# Editing a minibinder against a Pseudonocardia ATP/GTP-binding protein

The target was an ATP/GTP-binding protein from Pseudonocardia.

Target sequence: MWLWIDGGPAAAGPISVTATAGAASVTATAHLSEVEWAMGPPGGTVQCSGPGTPWTGQEGPSPDCGYTYLQRSLPVRTAGAGRWTITATSVWTVTWSGASNGGPVTGEQVVRVPNQTTLAVDEVQVLVGGDGS

Starting binder sequence: NNAAFPIRLDADDSKQRKALLSKIAEEAYKSFKKQFEEKKRRFRRRGGLSEEERRELEEELREIEELPEELRKKLLKAL

The predicted pose of the binder on its target:
């Protein structure tokens, strides 16, 4: 399956801004470092180095961010919902630098922004020696 | 392609911007405030402030406290 985040430039960055209040100023830049996908099944996690490539009908596996379900979203596995809960957490690295009358300051922070959706998985690929339940 | 269903997740653009804005503003403010408080401690160890120094510290604090809102405004405009 192809995994991607859609939401324009703010979904993938980079984002940069400068703000000033008198002699105090800050410039901050946020870069998307990775996207952590929790696909629903136990151990069903994927870490992608970027937002993924949008699928528009291409053949073959995703070039950069993919997952294959080996378990259907049966109600017994999904607390009755019949759908996997999928969480994509965008992991941003924010760097900033600033100046004031007290001299320069800098910082680097990690910001995690979760987004969720659900998916009904009624069919799975059975792998040789795999369990397609 | 073996994917039965492509998974598109629509990032809430407003949610992402607010989370990033809040974090950037919070951490920058903390760093400026920490530096300011260290400056105040140096003056206290020195034995106090002149009236001019007091006015300068009050202005500096006001500028630092305004910075989180100015940062949020700039990020919103850059979008």
């Amino acid at each position: 399956m192809w995994l991607w985040i859609d939401g324009g430039p703010a979904a993938a960055g980079p984002i940069s801004v400068t703000a000033t209040a008198g002699a105090a100023s800050v410039t901050a830049t946020a870069h998307l470092s990775e996207v952590e996908w929790a696909m629903g099944p136990p151990g069903g996690t994927v870490q992608c180095s970027g937002p993924g490539t949008p699928w528009t009908g291409q053949e073959g596996p995703s070039p950069d961010c993919g997952y294959t379900y080996l378990q259907r979203s049966l109600p017994v596995r999904t607390a009755g919902a019949g759908r996997w809960t999928i969480t994509a957490t965008s992991v941003w690295t924010v760097t900033w630098s600033g100046a004031s009358n007290g001299g320069p300051v800098t910082g680097e922070q990690v910001v995690r922004v979760p987004n969720q959706t659900t998916l009904a998985v009624d069919e799975v690929q059975v792998l040789v020696g795999g369990d397609g339940s | 392609n073996n994917a039965a269903f492509p998974i598109r997740l629509d990032a809430d653009d407003s949610k992402q911007r607010k989370a990033l804005l809040s974090k950037i503003a919070e951490e920058a403010y903390k760093s400026f405030k920490k530096q300011f408080e260290e400056k105040k401690r140096r003056f206290r160890r020195r034995g106090g402030l002149s009236e001019e120094e007091r006015r300068e510290l009050e202005e500096e604090l006001r500028e630092i406290e305004e910075l989180p809102e100015e940062l949020r405004k700039k990020l919103l405009k850059a979008l």

All structures and binding outcomes here were computed, and none was measured experimentally.

## R17I

The first mutant replaced Arg17 in the binder's first helix, which only grazed target Ala10. With R17I applied, binding was predicted to weaken. The mutant could not be placed reliably, and such a faint original contact did not explain the loss. The starting design remained the current lead.

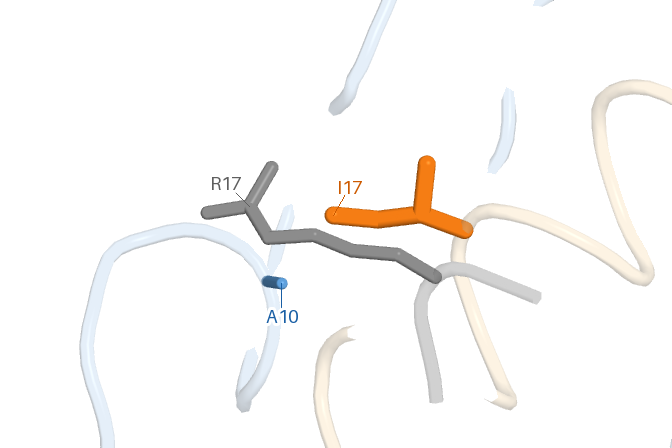
R17I beside target Ala10, with the old side chain gray, the new one orange and the target blue. Only one of the repeated predictions is pictured each time, with dashes for its possible hydrogen bonds; some don't hold up in repeat predictions, and the text doesn't count them.

## I24Q

Binder Ile24, also in the first helix, rested against target Ala28 and Val94. The computed verdict on I24Q was greatly reduced binding. No dependable pose emerged, but a polar amide probably suited this spot poorly, since neither target side chain could replace the hydrogen bonds it would make with water.

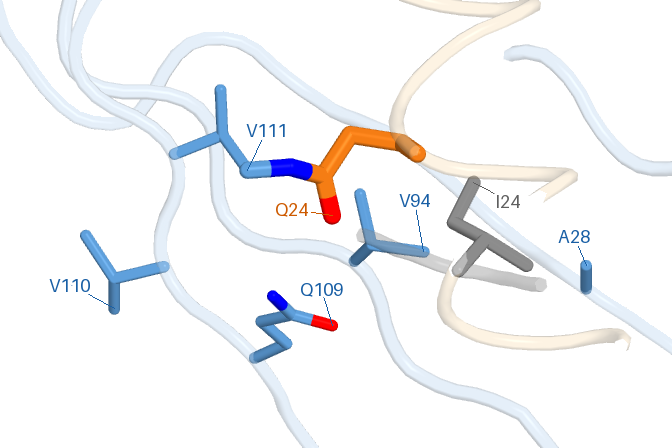
I24Q with target Ala28, Val94, Gln109 and Val111.

## L71D

In the binder's second helix, Leu71 touched target Ala19 and Val26. As a result of L71D, predicted affinity fell. The new arrangement was uncertain, though the cost of pressing a carboxylate against two nonpolar side chains was a likely cause.

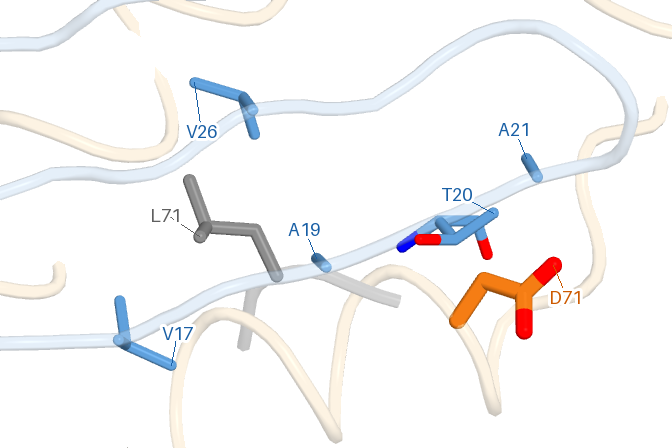
L71D overlaid on the earlier pose, near target Val17, Ala19 and Val26.

## A19F and I24Y

This mutant put aromatic rings at binder Ala19, which skimmed target Val111 and Val113, and binder Ile24, which met target Ala28 and Val94. It was expected to bind less strongly than the current lead, and its pose was unresolved. Tyrosine may have been too bulky or polar for the isoleucine's site, but the phenylalanine could also have contributed.

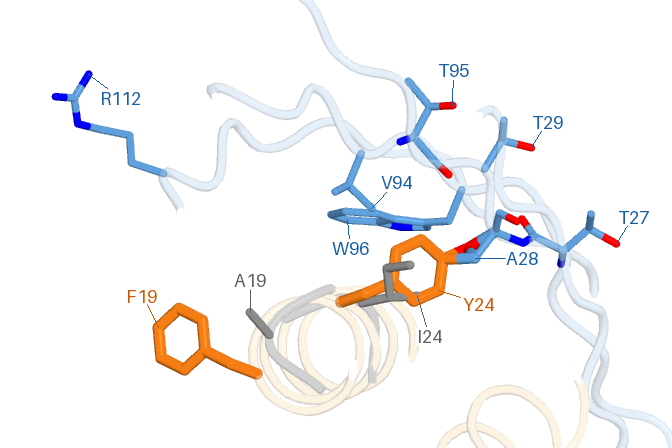
I24Y and A19F with target residues including Ala28, Val94, Trp96 and Arg112.

## A19Y and I24K

Here binder Ala19, at the fringe of target Val111 and Val113, became tyrosine, while binder Ile24, against target Ala28 and Val94, became lysine. With both applied, modelled binding weakened. There was no trustworthy pose to inspect. A charge on that nonpolar patch was a plausible problem, although the two edits could not be separated.

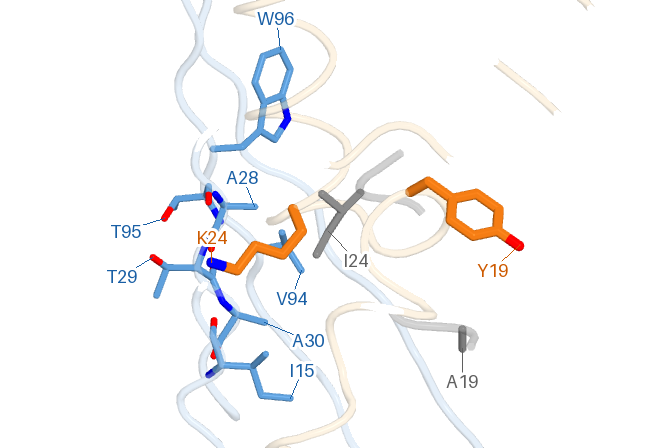
I24K and A19Y overlaid on the earlier pose, with target Ala28, Ala30, Val94 and Trp96.

## L67S

Binder Leu67 lay in the second helix, across target Ala19, Thr20, Ala21, Ala24 and Val26. The predicted verdict on L67S was essentially unchanged binding, so the edit was not kept.

Serine only brushed target Ala21. Meanwhile, binder Leu71 traded target Val26 for Thr20 and Ala21, and binder Lys15 reached target Val113. That repacking may have compensated, which would explain how such a well-connected leucine could be spared.

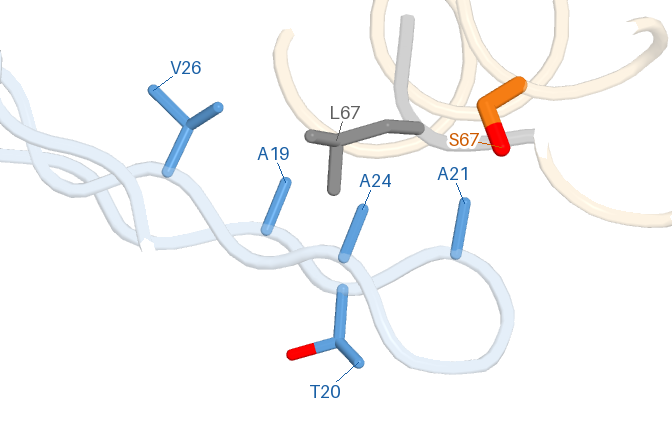
L67S with target Ala19, Thr20, Ala21, Ala24 and Val26.

## D12Y

Near the start of the binder's first helix, Asp12 made only glancing contact with target Asn115. After D12Y, computed affinity was about the same, and the current lead stayed.

The tyrosine hydrogen-bonded to target Trp92 and leaned on both it and Val113. Binder Asp10 and Gln16 also gained hydrogen bonds, to target Asn115 and Pro114 respectively. The contacts did not explain why these additions brought no benefit.

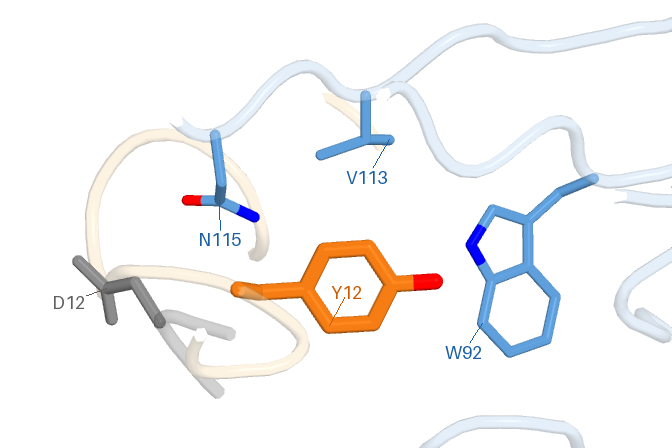
D12Y with target Trp92, Val113 and Asn115.

## P6K and L79H

Pro6, in the binder's strand, sat against target Trp4 and Trp55, while the binder's terminal Leu79 had no lasting target contact. Edited at both sites, the binder was predicted to bind more strongly, and it became the current lead.

Lys6 retained only the Trp4 contact, and His79 stayed free of the target. Binder Leu9, Gln16 and Leu21 picked up target Ile5, Trp92 and Val17 respectively, while binder Leu71 lost target Val26 and binder Leu75 lost target Val17. Proline restricts the backbone and lacks an amide hydrogen, so removing it may have helped the strand settle against the target's. Neither edit was tested alone, however.

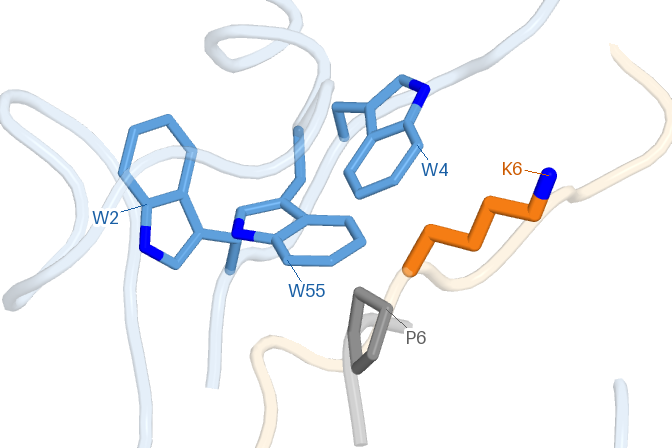
P6K with target Trp2, Trp4 and Trp55.

## F5M, A19I and Q35S

In the current lead, Phe5 touched target Met1 and Leu119 and paired its backbone with target Trp2. Binder Ala19 grazed target Val111 and Val113, and binder Gln35 hydrogen-bonded to the target backbone at Gly102 and Pro104. With all three edits applied, binding was expected to weaken, and none was kept.

Met5 held the packing but lost the backbone bond, Ile19 met target Val113, and Ser35 scarcely reached target Val105. Binder Leu20, Ser31 and Lys74 also lost contacts. The missing hydrogen bonds were a plausible cause, though this mutant did not single out one edit.

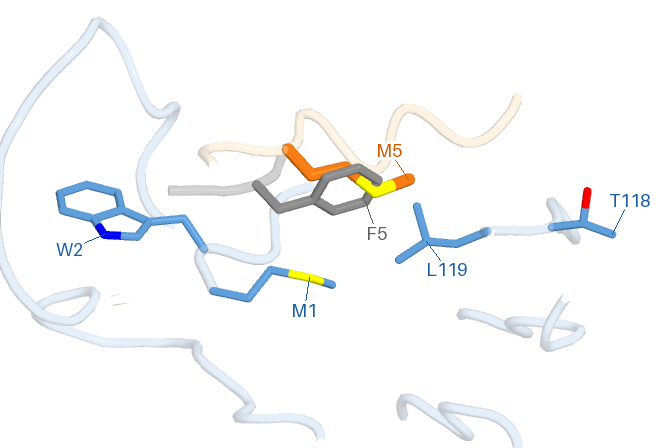
F5M with target Met1, Trp2, Thr118 and Leu119.

## L9D and F32D

Binder Leu9, just after the strand, touched target Ile5 and Asn115. Phe32, in the binder's first helix, nestled among target Val26, Gly98, Ala99, Ser100 and Val105. The modelled verdict on L9D with F32D was sharply reduced binding. No reliable complex was found. Either aspartate could have done harm by replacing hydrophobic packing with a charge that is costly to bury.

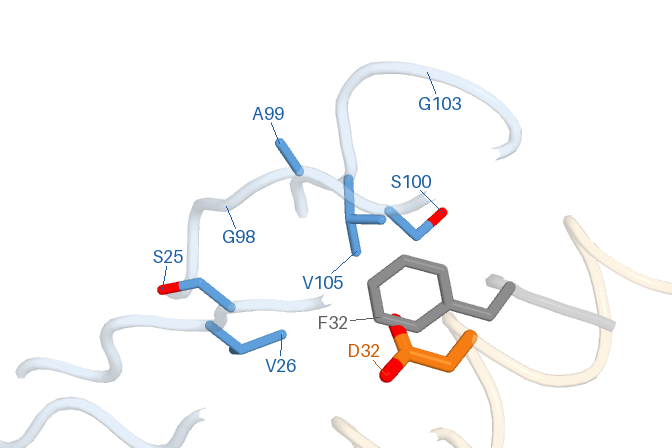
F32D with target Val26, Gly98, Ala99, Ser100 and Val105.

## E63K

Glu63, in the binder's second helix, lay along target Ala21, Gly22 and Ala23 and hydrogen-bonded to the Ala23 backbone. As a result of E63K, predicted affinity dropped steeply, and the pose became uncertain. A carboxylate can accept a hydrogen bond from a backbone amide, whereas lysine's ammonium group cannot, so the edit probably released a hold on this target loop.

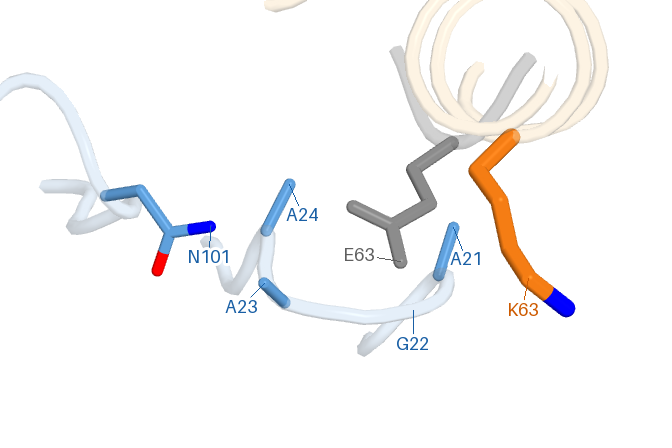
E63K with target Ala21, Gly22, Ala23 and Asn101.

## D13N, R17Q and A28E

All three edits fell in the binder's first helix. Asp13 had no persistent partner, Arg17 brushed target Ile15, and Ala28 pressed against target Trp96. This mutant was expected to bind far less strongly, and it could not be positioned with confidence. Forcing a larger, charged glutamate against the tryptophan seemed the likeliest problem, but losing Arg17 had already proved unfavorable in R17I.

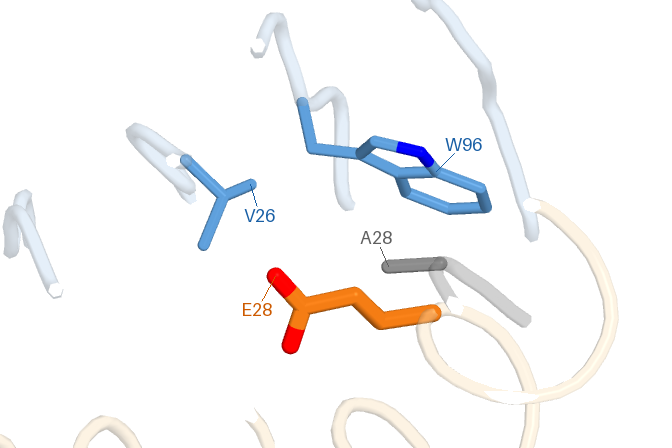
A28E with target Val26 and Trp96.

## D10Q and L20D

Binder Asp10 made no consistent contact, whereas binder Leu20 sat among target Ala30, Trp92 and Val111. When D10Q and L20D were applied, computed binding weakened severely. With no credible pose and two edits at once, the cause stayed open, although a carboxylate in that hydrophobic cluster was the natural suspect.

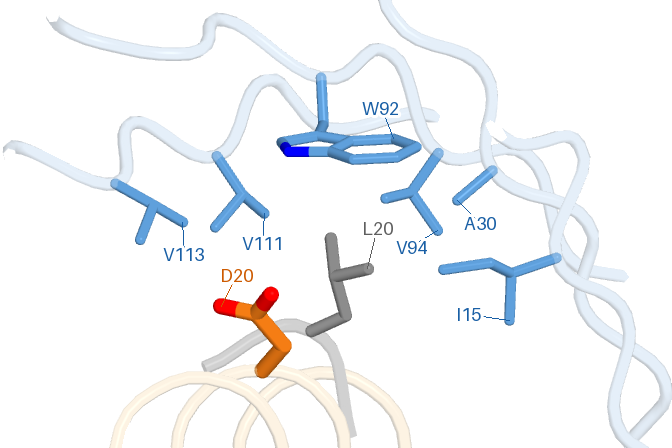
L20D overlaid on the earlier pose, among target Ala30, Trp92, Val94 and Val111.

## A4N, E63K and L67R

Binder Ala4 touched target Trp55, binder Glu63 held the target loop at Ala23, and binder Leu67 covered target Thr20, Ala21, Ala24 and Ser25. The predicted verdict on this trio was much poorer binding. Its contacts could not be assigned reliably. E63K alone had produced a large loss, so the result said little about A4N or L67R.

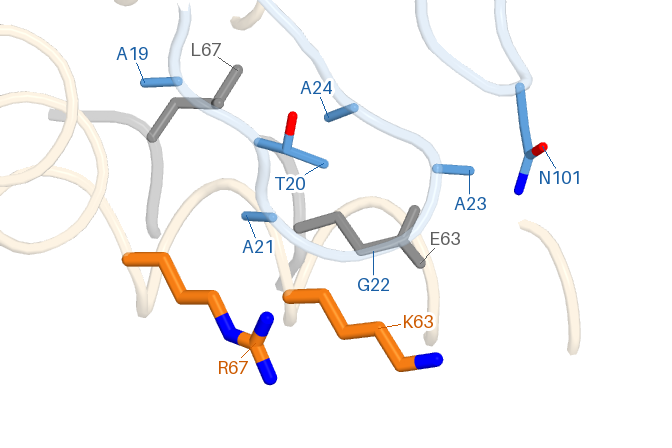
L67R and E63K overlaid on the earlier pose, with target Ala19 through Ala24 and Asn101.

## L20I

The current lead still carried only P6K and L79H, and its Leu20 contacted target Ala30, Trp92 and Val111. As a result of L20I, modelled affinity rose, and this mutant became the current lead.

Ile20 kept the same partners, while binder Ile24, a helical turn away, gained target Trp96. Moving the side chain's branch point apparently refined the fit while preserving the hydrophobic character that aspartate had lacked.

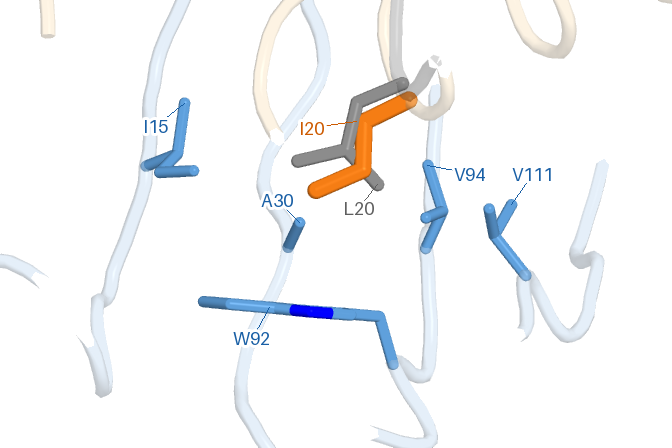
L20I with target Ile15, Ala30, Trp92, Val94 and Val111.

## Q35S

Binder Gln35 rested on target Gly102 and Gly103 and hydrogen-bonded to the backbone of Gly102 and Pro104. Edited by Q35S alone, the binder was predicted to bind much less strongly, so the glutamine stayed.

Ser35 merely skimmed target Gly102 and Val105. Binder Ile7 gained target Asn115, but binder Lys15, Ile24 and Phe32 lost target Val113, Trp96 and Val26 respectively. Serine was probably too short to bond with the loop, consistent with the earlier mutant containing Q35S.

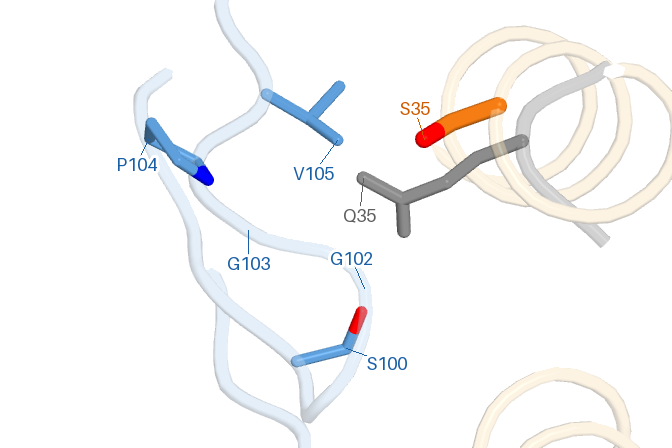
Q35S with target Ser100, Gly102, Gly103, Pro104 and Val105.

## F5L, R8G and E63D

In the current lead's strand, Phe5 touched only target Met1, and Arg8 lay against target Trp4 and formed a salt bridge with target Asp6. Binder Glu63 still held the target's Ala23 backbone. With these edits applied, binding was predicted to strengthen, and all three were kept.

Leu5 contacted target Met1, Leu3, Ile86 and Thr117 and paired its backbone with target Trp2 and Trp4. Binder Ala3 gained a backbone bond to target Trp2, and binder Ile7 reached target Asn115. Gly8 gave up the salt bridge and packing, while Asp63 preserved the loop hydrogen bond. Better seating of the strand may have outweighed the losses, but no single edit could be credited.

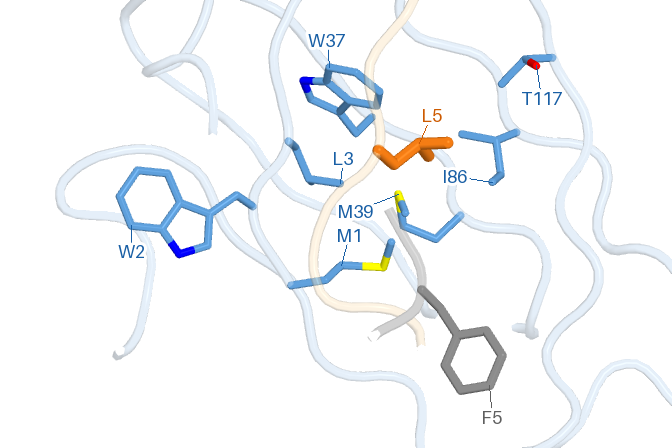
F5L with the old binder overlaid on the new pose, near target Met1, Trp2, Leu3, Ile86 and Thr117.

## The final design and what this target wants

That last mutant was the best overall, carrying F5L, P6K, R8G, L20I, E63D and L79H. It had a confidently modelled interface and was predicted to bind far better than the starting design.

Final binder sequence: NNAALKIGLDADDSKQRKAILSKIAEEAYKSFKKQFEEKKRRFRRRGGLSEEERRELEEELRDIEELPEELRKKLLKAH

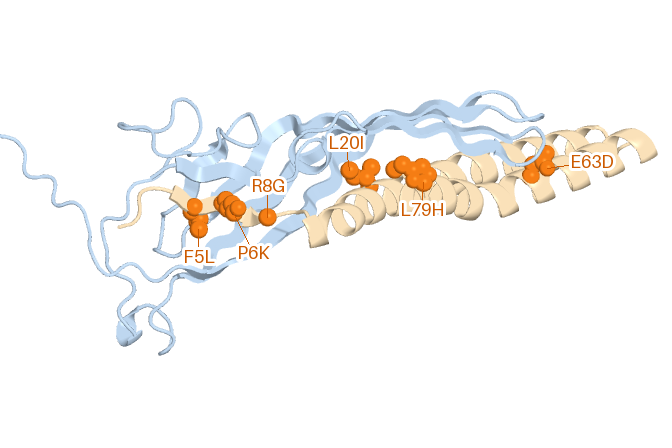
The final complex, with the target pale blue, the binder pale orange and side chains that differ from the start as orange spheres.

The predictions favored a binder strand paired with the backbone of target Trp2, Trp4 and Asp6, supported by hydrophobic side chains at binder positions 5, 7 and 9. Leucine at 5 and lysine in place of proline at 6 both belonged to favorable combinations.

Along the binder's first helix, they favored nonpolar side chains facing the target surface around Trp92, Val94 and Trp96: isoleucine at 20 and 24 and, less certainly, alanine at 28 and phenylalanine at 32. At the target's loops, they favored side chains able to hydrogen-bond to backbone, namely glutamine at binder position 35 and glutamate or aspartate at 63.

Binder positions 12 and 67 tolerated tyrosine and serine respectively, without predicted gain. The models argued against isoleucine at 17, serine at 35 and lysine at 63, and every mutant that put a polar or charged side chain at 9, 20, 24, 28, 32 or 71 was predicted to bind less well.